The surface this binder covers on its target, a RidA family protein from Hyphomicrobiales, runs from the acidic end of a helix, through the loop that follows, to the neighbouring C-terminal tail. The binder is an 86-residue helical minibinder. Every structure and binding outcome here comes from prediction; nothing has been measured.

Target sequence: MTGIIPIKTEGAPAPLGHYSQAVMAAGLVHISGLLPVAKNGEIDPTIDFDEQARRVLSSLEAILQEAGAEITDVVKVNAYIVDVENWPTFNRQFAELFGTHRPARSVAPVPELHHGFKIEIDAIALDVGRVRQSQ

Starting binder: GVKEEDLSPDGRKALARAKKEFRKQLRENVPGLSRERIERHVSLLSESLKKLLKAKDIGKQYEKLPVGFRNNPIVQRIVEERLRKQ

Backbone model:
């Protein structure tokens, strides 16, 4: 049971169910699916895709910050996008966030997401800032 | 944010020691981590430590730190040392 540290930050929306925003374990940060919920918990799927993508990427940044990690620690991002015409907008914002860092990435088209949102992401990052005991 | 010059002389010494120790820890425990990434991580720790070293209520400030740094032994040692001086 030791070695699993939940992450909670007000910089990302509170979980909408029985899960953590992320957990740190075994040298990794496992980040839950992030939907474009407002920080105050408001659910409004009518905001445009550009704003939805900004929100999920901002939530990713906040969770990394709480983990003591930074963007170049990200190993993998999974993105789930409704409507293929939205991929160029996501790709542009993704590149703006990650700069020269190129994490592994999967982008999957899906028929719908919870609450009618158009994007969800999850991610895995390294936990390099944690002290490990020599054995 | 808190600037290094805003710290007491003892605070600046504690910050410098912590940064040196964290660099050593990263080099030893995470092989292949580039110098650039090491310095980014040292900078992140430094921001948390400056807030901690300036705080009037170190326990309250500690609870506000990112959980990734609250569990860092370097951070915990600083909090423990400051609390002993109360």
């Amino acid at each position: 049971m030791t070695g699993i540290i939940p992450i909670k930050t007000e910089g990302a929306p509170a979980p909408l169910g029985h899960y953590s925003q992320a957990v740190m374990a075994a040298g990794l940060v496992h980040i839950s699916g992030l939907l474009p919920v407002a920080k105050n918990g408001e659910i409004d799927p009518t905001i445009d895709f550009d704003e939805q993508a900004r929100r999920v990427l901002s939530s990713l940044e906040a969770i990394l910050q709480e983990a003591g990690a930074e963007i170049t620690d990200v190993v993998k991002v999974n993105a789930y996008i409704v409507d293929v015409e939205n991929w160029p907008t996501f790709n542009r914002q993704f590149a703006e966030l990650f700069g020269t860092h190129r994490p592994a990435r999967s982008v999957a088209p899906v028929p719908e997401l919870h609450h009618g949102f158009k994007i969800e992401i999850d991610a895995i990052a390294l936990d390099v800032g944690r002290v490990r005991q020599s054995q | 944010g808190v600037k290094e010059e805003d710290l007491s002389p003892d605070g600046r010494k504690a910050l410098a020691r912590a940064k040196k120790e964290f660099r050593k820890q990263l080099r030893e425990n995470v092989p292949g981590l580039s110098r650039e990434r090491i310095e980014r991580h040292v900078s992140l720790l430094s921001e948390s430590l400056k807030k901690l070293l300036k705080a009037k209520d170190i326990g309250k400030q500690y609870e506000k730190l990112p959980v990734g740094f609250r569990n860092n032994p370097i951070v915990q040692r600083i909090v423990e040392e400051r609390l002993r001086k109360q």

Each trial alters the baseline, the best design so far. Substitutions are always in the binder, and the residues they contact are the target's.

Trial 1 changes Phe22 to Glu, Arg37 to Leu and Leu44 to Ile. Phe22 rests on the target's Gly129, Arg37 forms a salt bridge with Asp73, and Leu44 lies against Glu70. Is this bad news for binding?

Result: Yes, predicted binding suffers, and the binder has no reliable placement. Losing the salt bridge could be responsible, but the three effects cannot be separated.

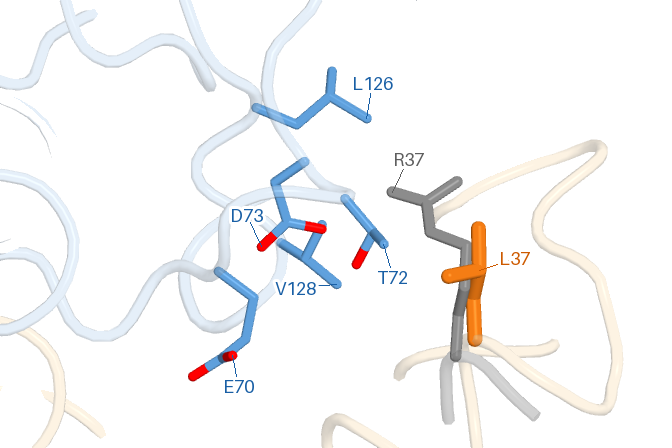
Arg37 to Leu, with the old side chain gray, the new one orange, and target residues including Glu70 and Asp73 blue. The close-ups each come from a single predicted structure, whose polar contacts are dashed; a bond that most other predictions lack is treated as absent in the text.

Trial 2 changes only Leu44, which lies against the target's Glu70, to Gln. What does that do to affinity?

Result: Nothing meaningful; predicted affinity holds steady and the baseline stays. Gln44 only grazes target residues Gly68 to Glu70, and the binder's Asn72 loses its hydrogen bond to Gly129. Leucine's packing here seems to contribute little.

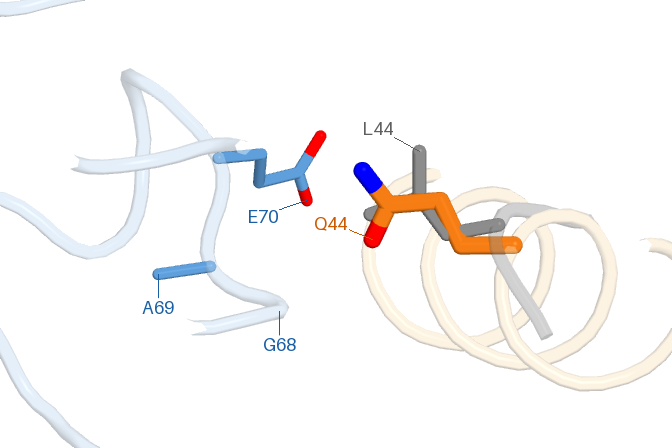
Leu44 to Gln beside the target's Gly68, Ala69 and Glu70.

In trial 3, His41 in the second helix becomes Asn. The histidine hydrogen-bonds to the target's Asp73 and leans on Glu70 and Val128. Is this a favourable change?

Result: No, it is computed to be unfavourable, with no dependable binding position. Asparagine can hydrogen-bond too, but may lack the ring's reach and packing surface.

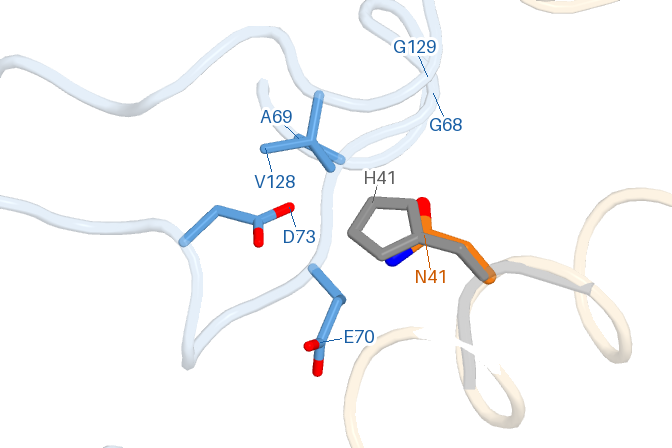
His41 to Asn, overlaid on the baseline's pose, near the target's Glu70, Asp73 and Val128.

Trial 4 changes Arg40 to Asn, His41 to Glu and Asn71 to Tyr. Arg40 touches the target's Glu70, His41 bonds to Asp73, and Asn71 brushes Ile5. Any binding penalty?

Result: Yes, a predicted penalty, and no clear complex emerges. Removing a positive charge and adding a negative one beside Glu70 and Asp73 plausibly causes repulsion, though no substitution is isolated.

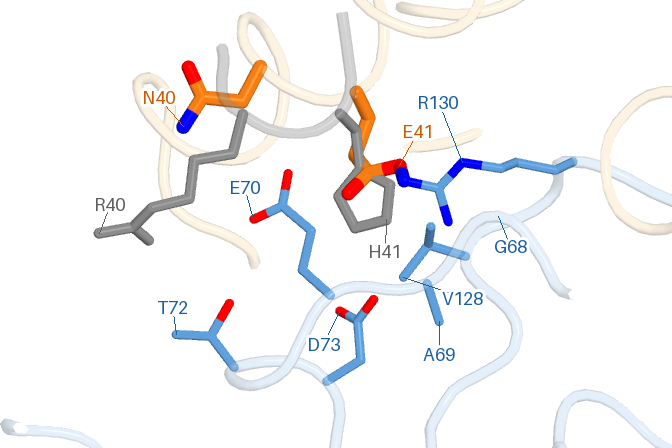
His41 to Glu and Arg40 to Asn by the target's Glu70, Asp73 and Val128.

Trial 5 changes Gln25 to Glu, His41 to Leu and Phe69 to Asn. The old residues' target partners include Val131, Asp73 and Gly68, respectively. Should we consider this a downgrade?

Result: Yes, a modelled downgrade, with the binder's position uncertain. Leucine cannot hydrogen-bond to Asp73 and asparagine offers less surface than phenylalanine; either could matter, as could the added charge.

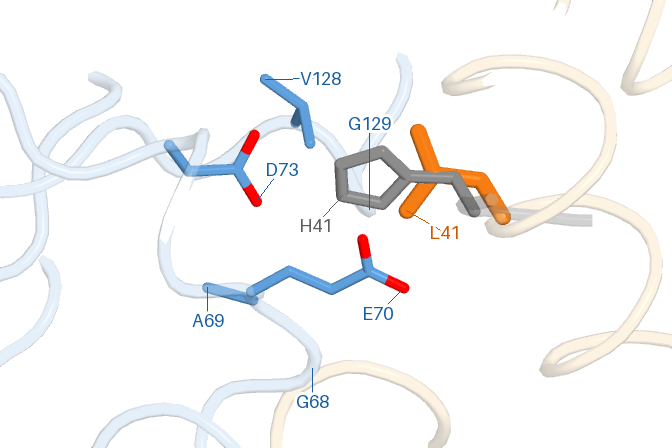
His41 to Leu among the target's Glu70, Asp73 and Val128.

Trial 6 changes Leu26, a first-helix residue that just reaches the target's Val128, to Lys. Does this impair binding?

Result: Yes, predicted binding is impaired, and no convincing arrangement is found. So faint a contact explains little, but a charge may be costly in this nonpolar spot or disturb the binder's own packing.

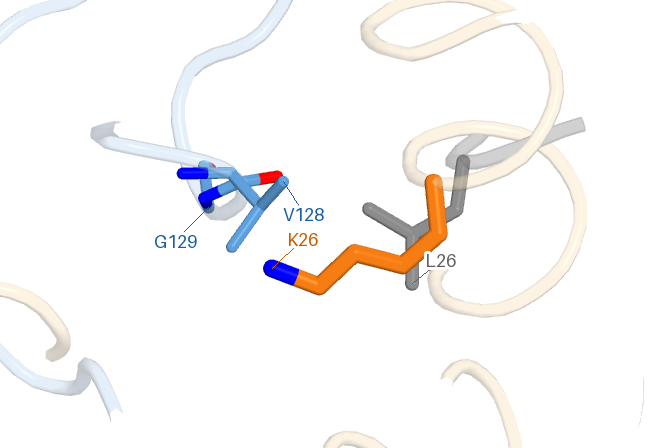
Leu26 to Lys near the target's Val128 and Gly129.

Trial 7 changes Val67 to Thr at the start of the fourth helix. The valine sits against the target's Glu66 and holds it through backbone hydrogen bonds. Is this bad news?

Result: No, good news: predicted binding rises, and this becomes the baseline. Thr67 keeps those contacts, adds a side-chain hydrogen bond to Glu66 and touches Ile7. Threonine probably suits the site because it preserves valine's branched shape while offering a hydroxyl.

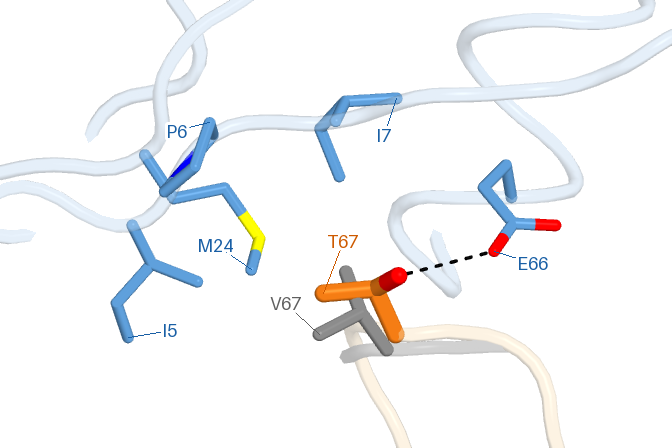
Val67 to Thr with the target's Ile7, Met24 and Glu66.

Trial 8 changes Arg37 to His, Gly68 to Arg and Asn71 to Phe. Arg37 now engages the target's Thr72 and Asp73, the glycine's backbone bonds to Glu66 and Arg130, and Asn71 meets Ile5 and Arg130. What happens to affinity?

Result: Predicted affinity falls sharply, leaving no trustworthy pose. Arginine may crowd the close backbone approach that glycine allows, and histidine is unlikely to preserve the Asp73 salt bridge.

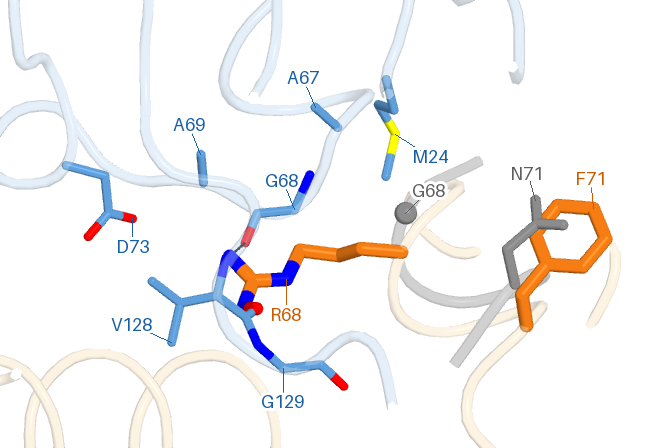
Gly68 to Arg and Asn71 to Phe, with target residues including Met24, Ala67 and Val128.

Trial 9 changes Asn29 to Tyr and Gly68 to Tyr. Asn29 skims the target's tail from Val131 to Gln133, while the glycine bonds to Glu66 and Arg130. Is the pair favourable?

Result: No, it is predicted to be strongly unfavourable, and the binder cannot be placed with confidence. Bulk replacing the glycine is again a suspect, although Tyr29 may contribute.

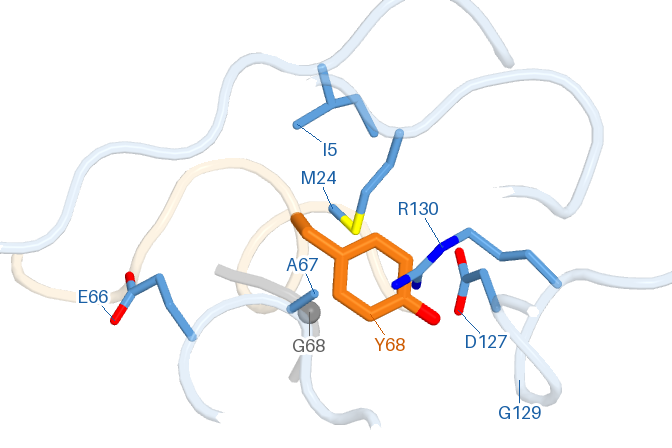
Gly68 to Tyr, overlaid on the baseline's pose, near the target's Glu66 and Arg130.

Trial 10 changes Asn29 to Gln, Val30 to Phe and Phe69 to Tyr. Asn29 skims the target's tail, the loop residue Val30 touches Val128 and Val131, and Phe69 covers the target's Gly68. Any penalty here?

Result: None; it is a large predicted bonus, and all three enter the baseline. Gln29 lies along Val131 and Arg132, hydrogen-bonding to the latter's backbone. Phe30 spreads over Leu126, Asp127 and Val128, Tyr69 adds contact with Gly129, and the binder's Arg37 gains a salt bridge to Glu70. Together, the larger side chains probably fill gaps against the tail.

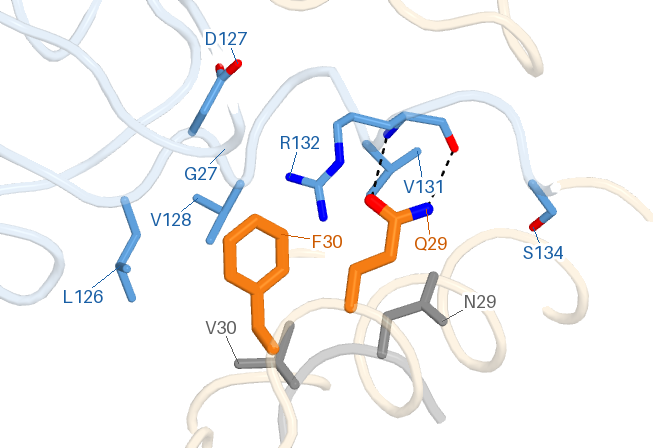
Val30 to Phe and Asn29 to Gln along the target's Leu126, Val128, Val131 and Arg132.

Trial 11 changes Ala55, a loop residue with no consistent target contact, to Ser. Does this count as a downgrade?

Result: No, it is essentially a lateral move in predicted binding, and the baseline keeps alanine. Serine makes no lasting contact either, as expected away from the interface.

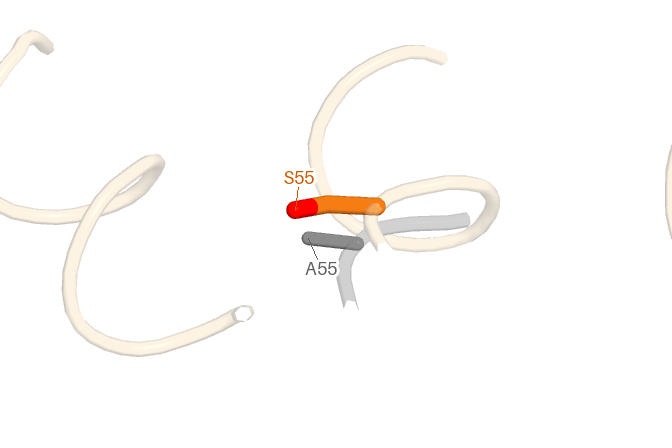
Ala55 to Ser, with no target residue close enough to draw.

Trial 12 changes His41 to Lys and Asn71 to Tyr. His41 bonds to the target's Asp73 and touches Val128, while Asn71 rests on Ile5. Is binding impaired?

Result: Yes, modelled binding weakens. Lys41 keeps Val128 and forms salt bridges with Glu70 and Asp73, and Tyr71 touches Ile5 and Arg130. However, the binder's Arg37 loses its Glu70 salt bridge and Thr72 hydrogen bond. Lysine may compete with it for partners, though tyrosine's share is unknown.

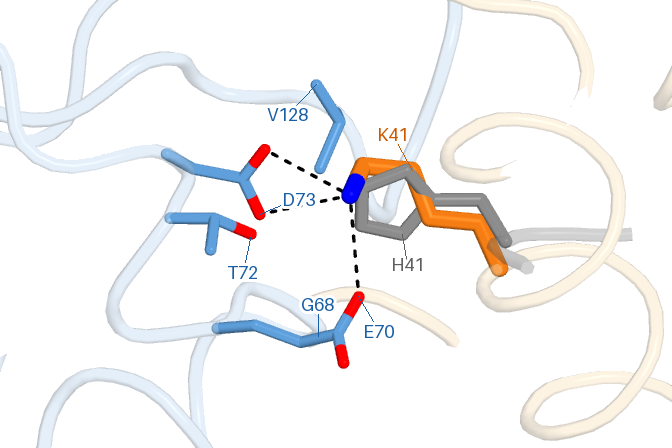
His41 to Lys beside the target's Glu70, Thr72, Asp73 and Val128.

Trial 13 changes Thr67 to Phe and Gly68 to Val. Both old residues hydrogen-bond to the backbone of the target's Glu66, and threonine also engages it with its hydroxyl. Is that bad news for binding?

Result: Yes, predicted binding suffers badly, and no well-defined complex appears. The hydroxyl is gone, and added bulk probably keeps the backbones apart.

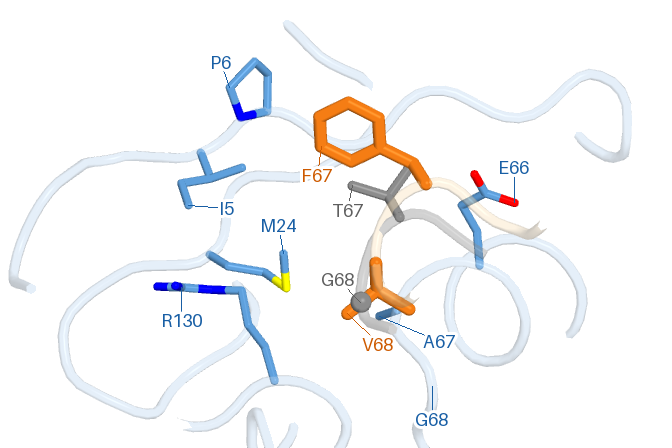
Thr67 to Phe and Gly68 to Val near the target's Ile5, Met24 and Glu66.

Trial 14 changes Phe22 to Asn and Asn71 to His. Phe22 now lies against the target's Val131, and Asn71 against Ile5. What does this do to affinity?

Result: It raises predicted affinity, and both substitutions join the baseline. Asn22 scarcely reaches Val131, while His71 stays on Ile5. The ring may fit there better, but the contacts do not explain the gain or show which change earns it.

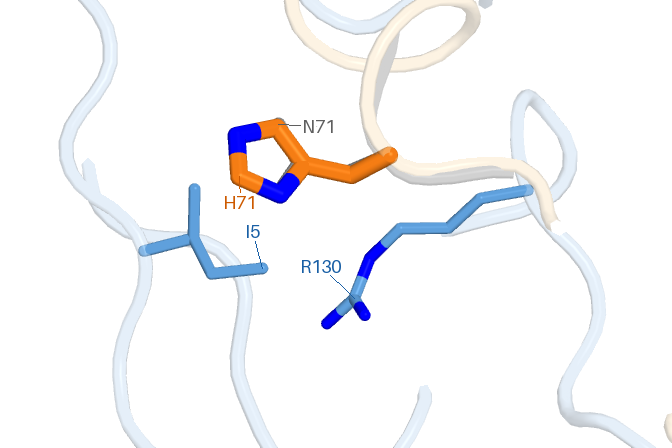
Asn71 to His with the target's Ile5 and Arg130.

Trial 15 changes Phe30, which covers the target's Leu126, Asp127 and Val128, to Leu. Would you call this favourable?

Result: No, computed binding is far weaker. Leu30 retains only Val128; elsewhere, the binder's Arg37 loses its Glu70 salt bridge and its Ile74 loses Val131. Being hydrophobic is apparently not enough without the ring's breadth.

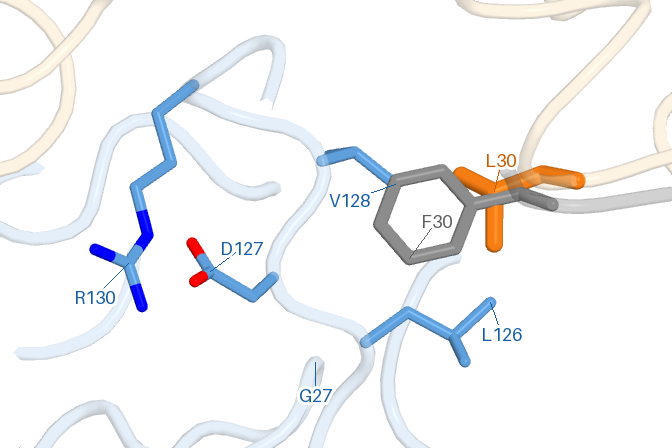
Phe30 to Leu against the target's Leu126, Asp127 and Val128.

Trial 16 changes Leu26 to Lys and Phe30 to Val. Leu26 now nestles against the target's Val128 and Val131, and Phe30 spans Leu126 to Val128. Any binding penalty?

Result: Yes, a large predicted one, with no reliable pose. Charging one nonpolar position and shrinking another likely undermines the same patch, consistent with trials 6 and 15.

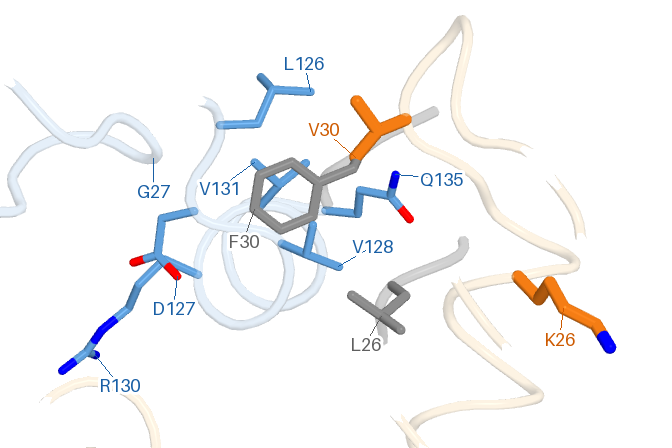
Phe30 to Val and Leu26 to Lys near the target's Leu126, Val128 and Val131.

The best design is that of trial 14, predicted to bind far better than the start. It carries Phe22 to Asn, Asn29 to Gln, Val30 to Phe, Val67 to Thr, Phe69 to Tyr and Asn71 to His.

Final binder: GVKEEDLSPDGRKALARAKKENRKQLREQFPGLSRERIERHVSLLSESLKKLLKAKDIGKQYEKLPTGYRHNPIVQRIVEERLRKQ

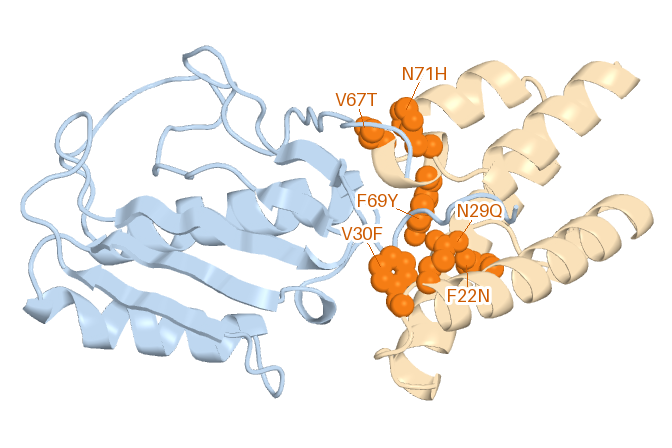
The final complex, target pale blue and binder pale orange, with side chains that differ from the start as orange spheres.

So what does this target want? Along its stretch from Leu126 to Arg132, the predictions favour broad nonpolar cover, with an aromatic ring at binder position 30 and leucine at 26. The binder's Gln29 and Tyr69 extend that cover and its His71 meets the target's Ile5, although none of these three is tested alone.

At the target's Glu66, the predictions favour threonine at binder position 67 and glycine at 68, a compact pair that allows close hydrogen bonding. Facing the acidic Glu70 and Asp73, they favour keeping the binder's positive Arg37 and hydrogen-bonding His41, with the more direct evidence for histidine.

The changes to avoid, on these predictions, are a smaller side chain at 30, lysine at 26, replacement of His41 and probably bulk at 68, which is only tried alongside other substitutions. Binder positions 44 and 55 each accept the polar residue tried, with no computed gain.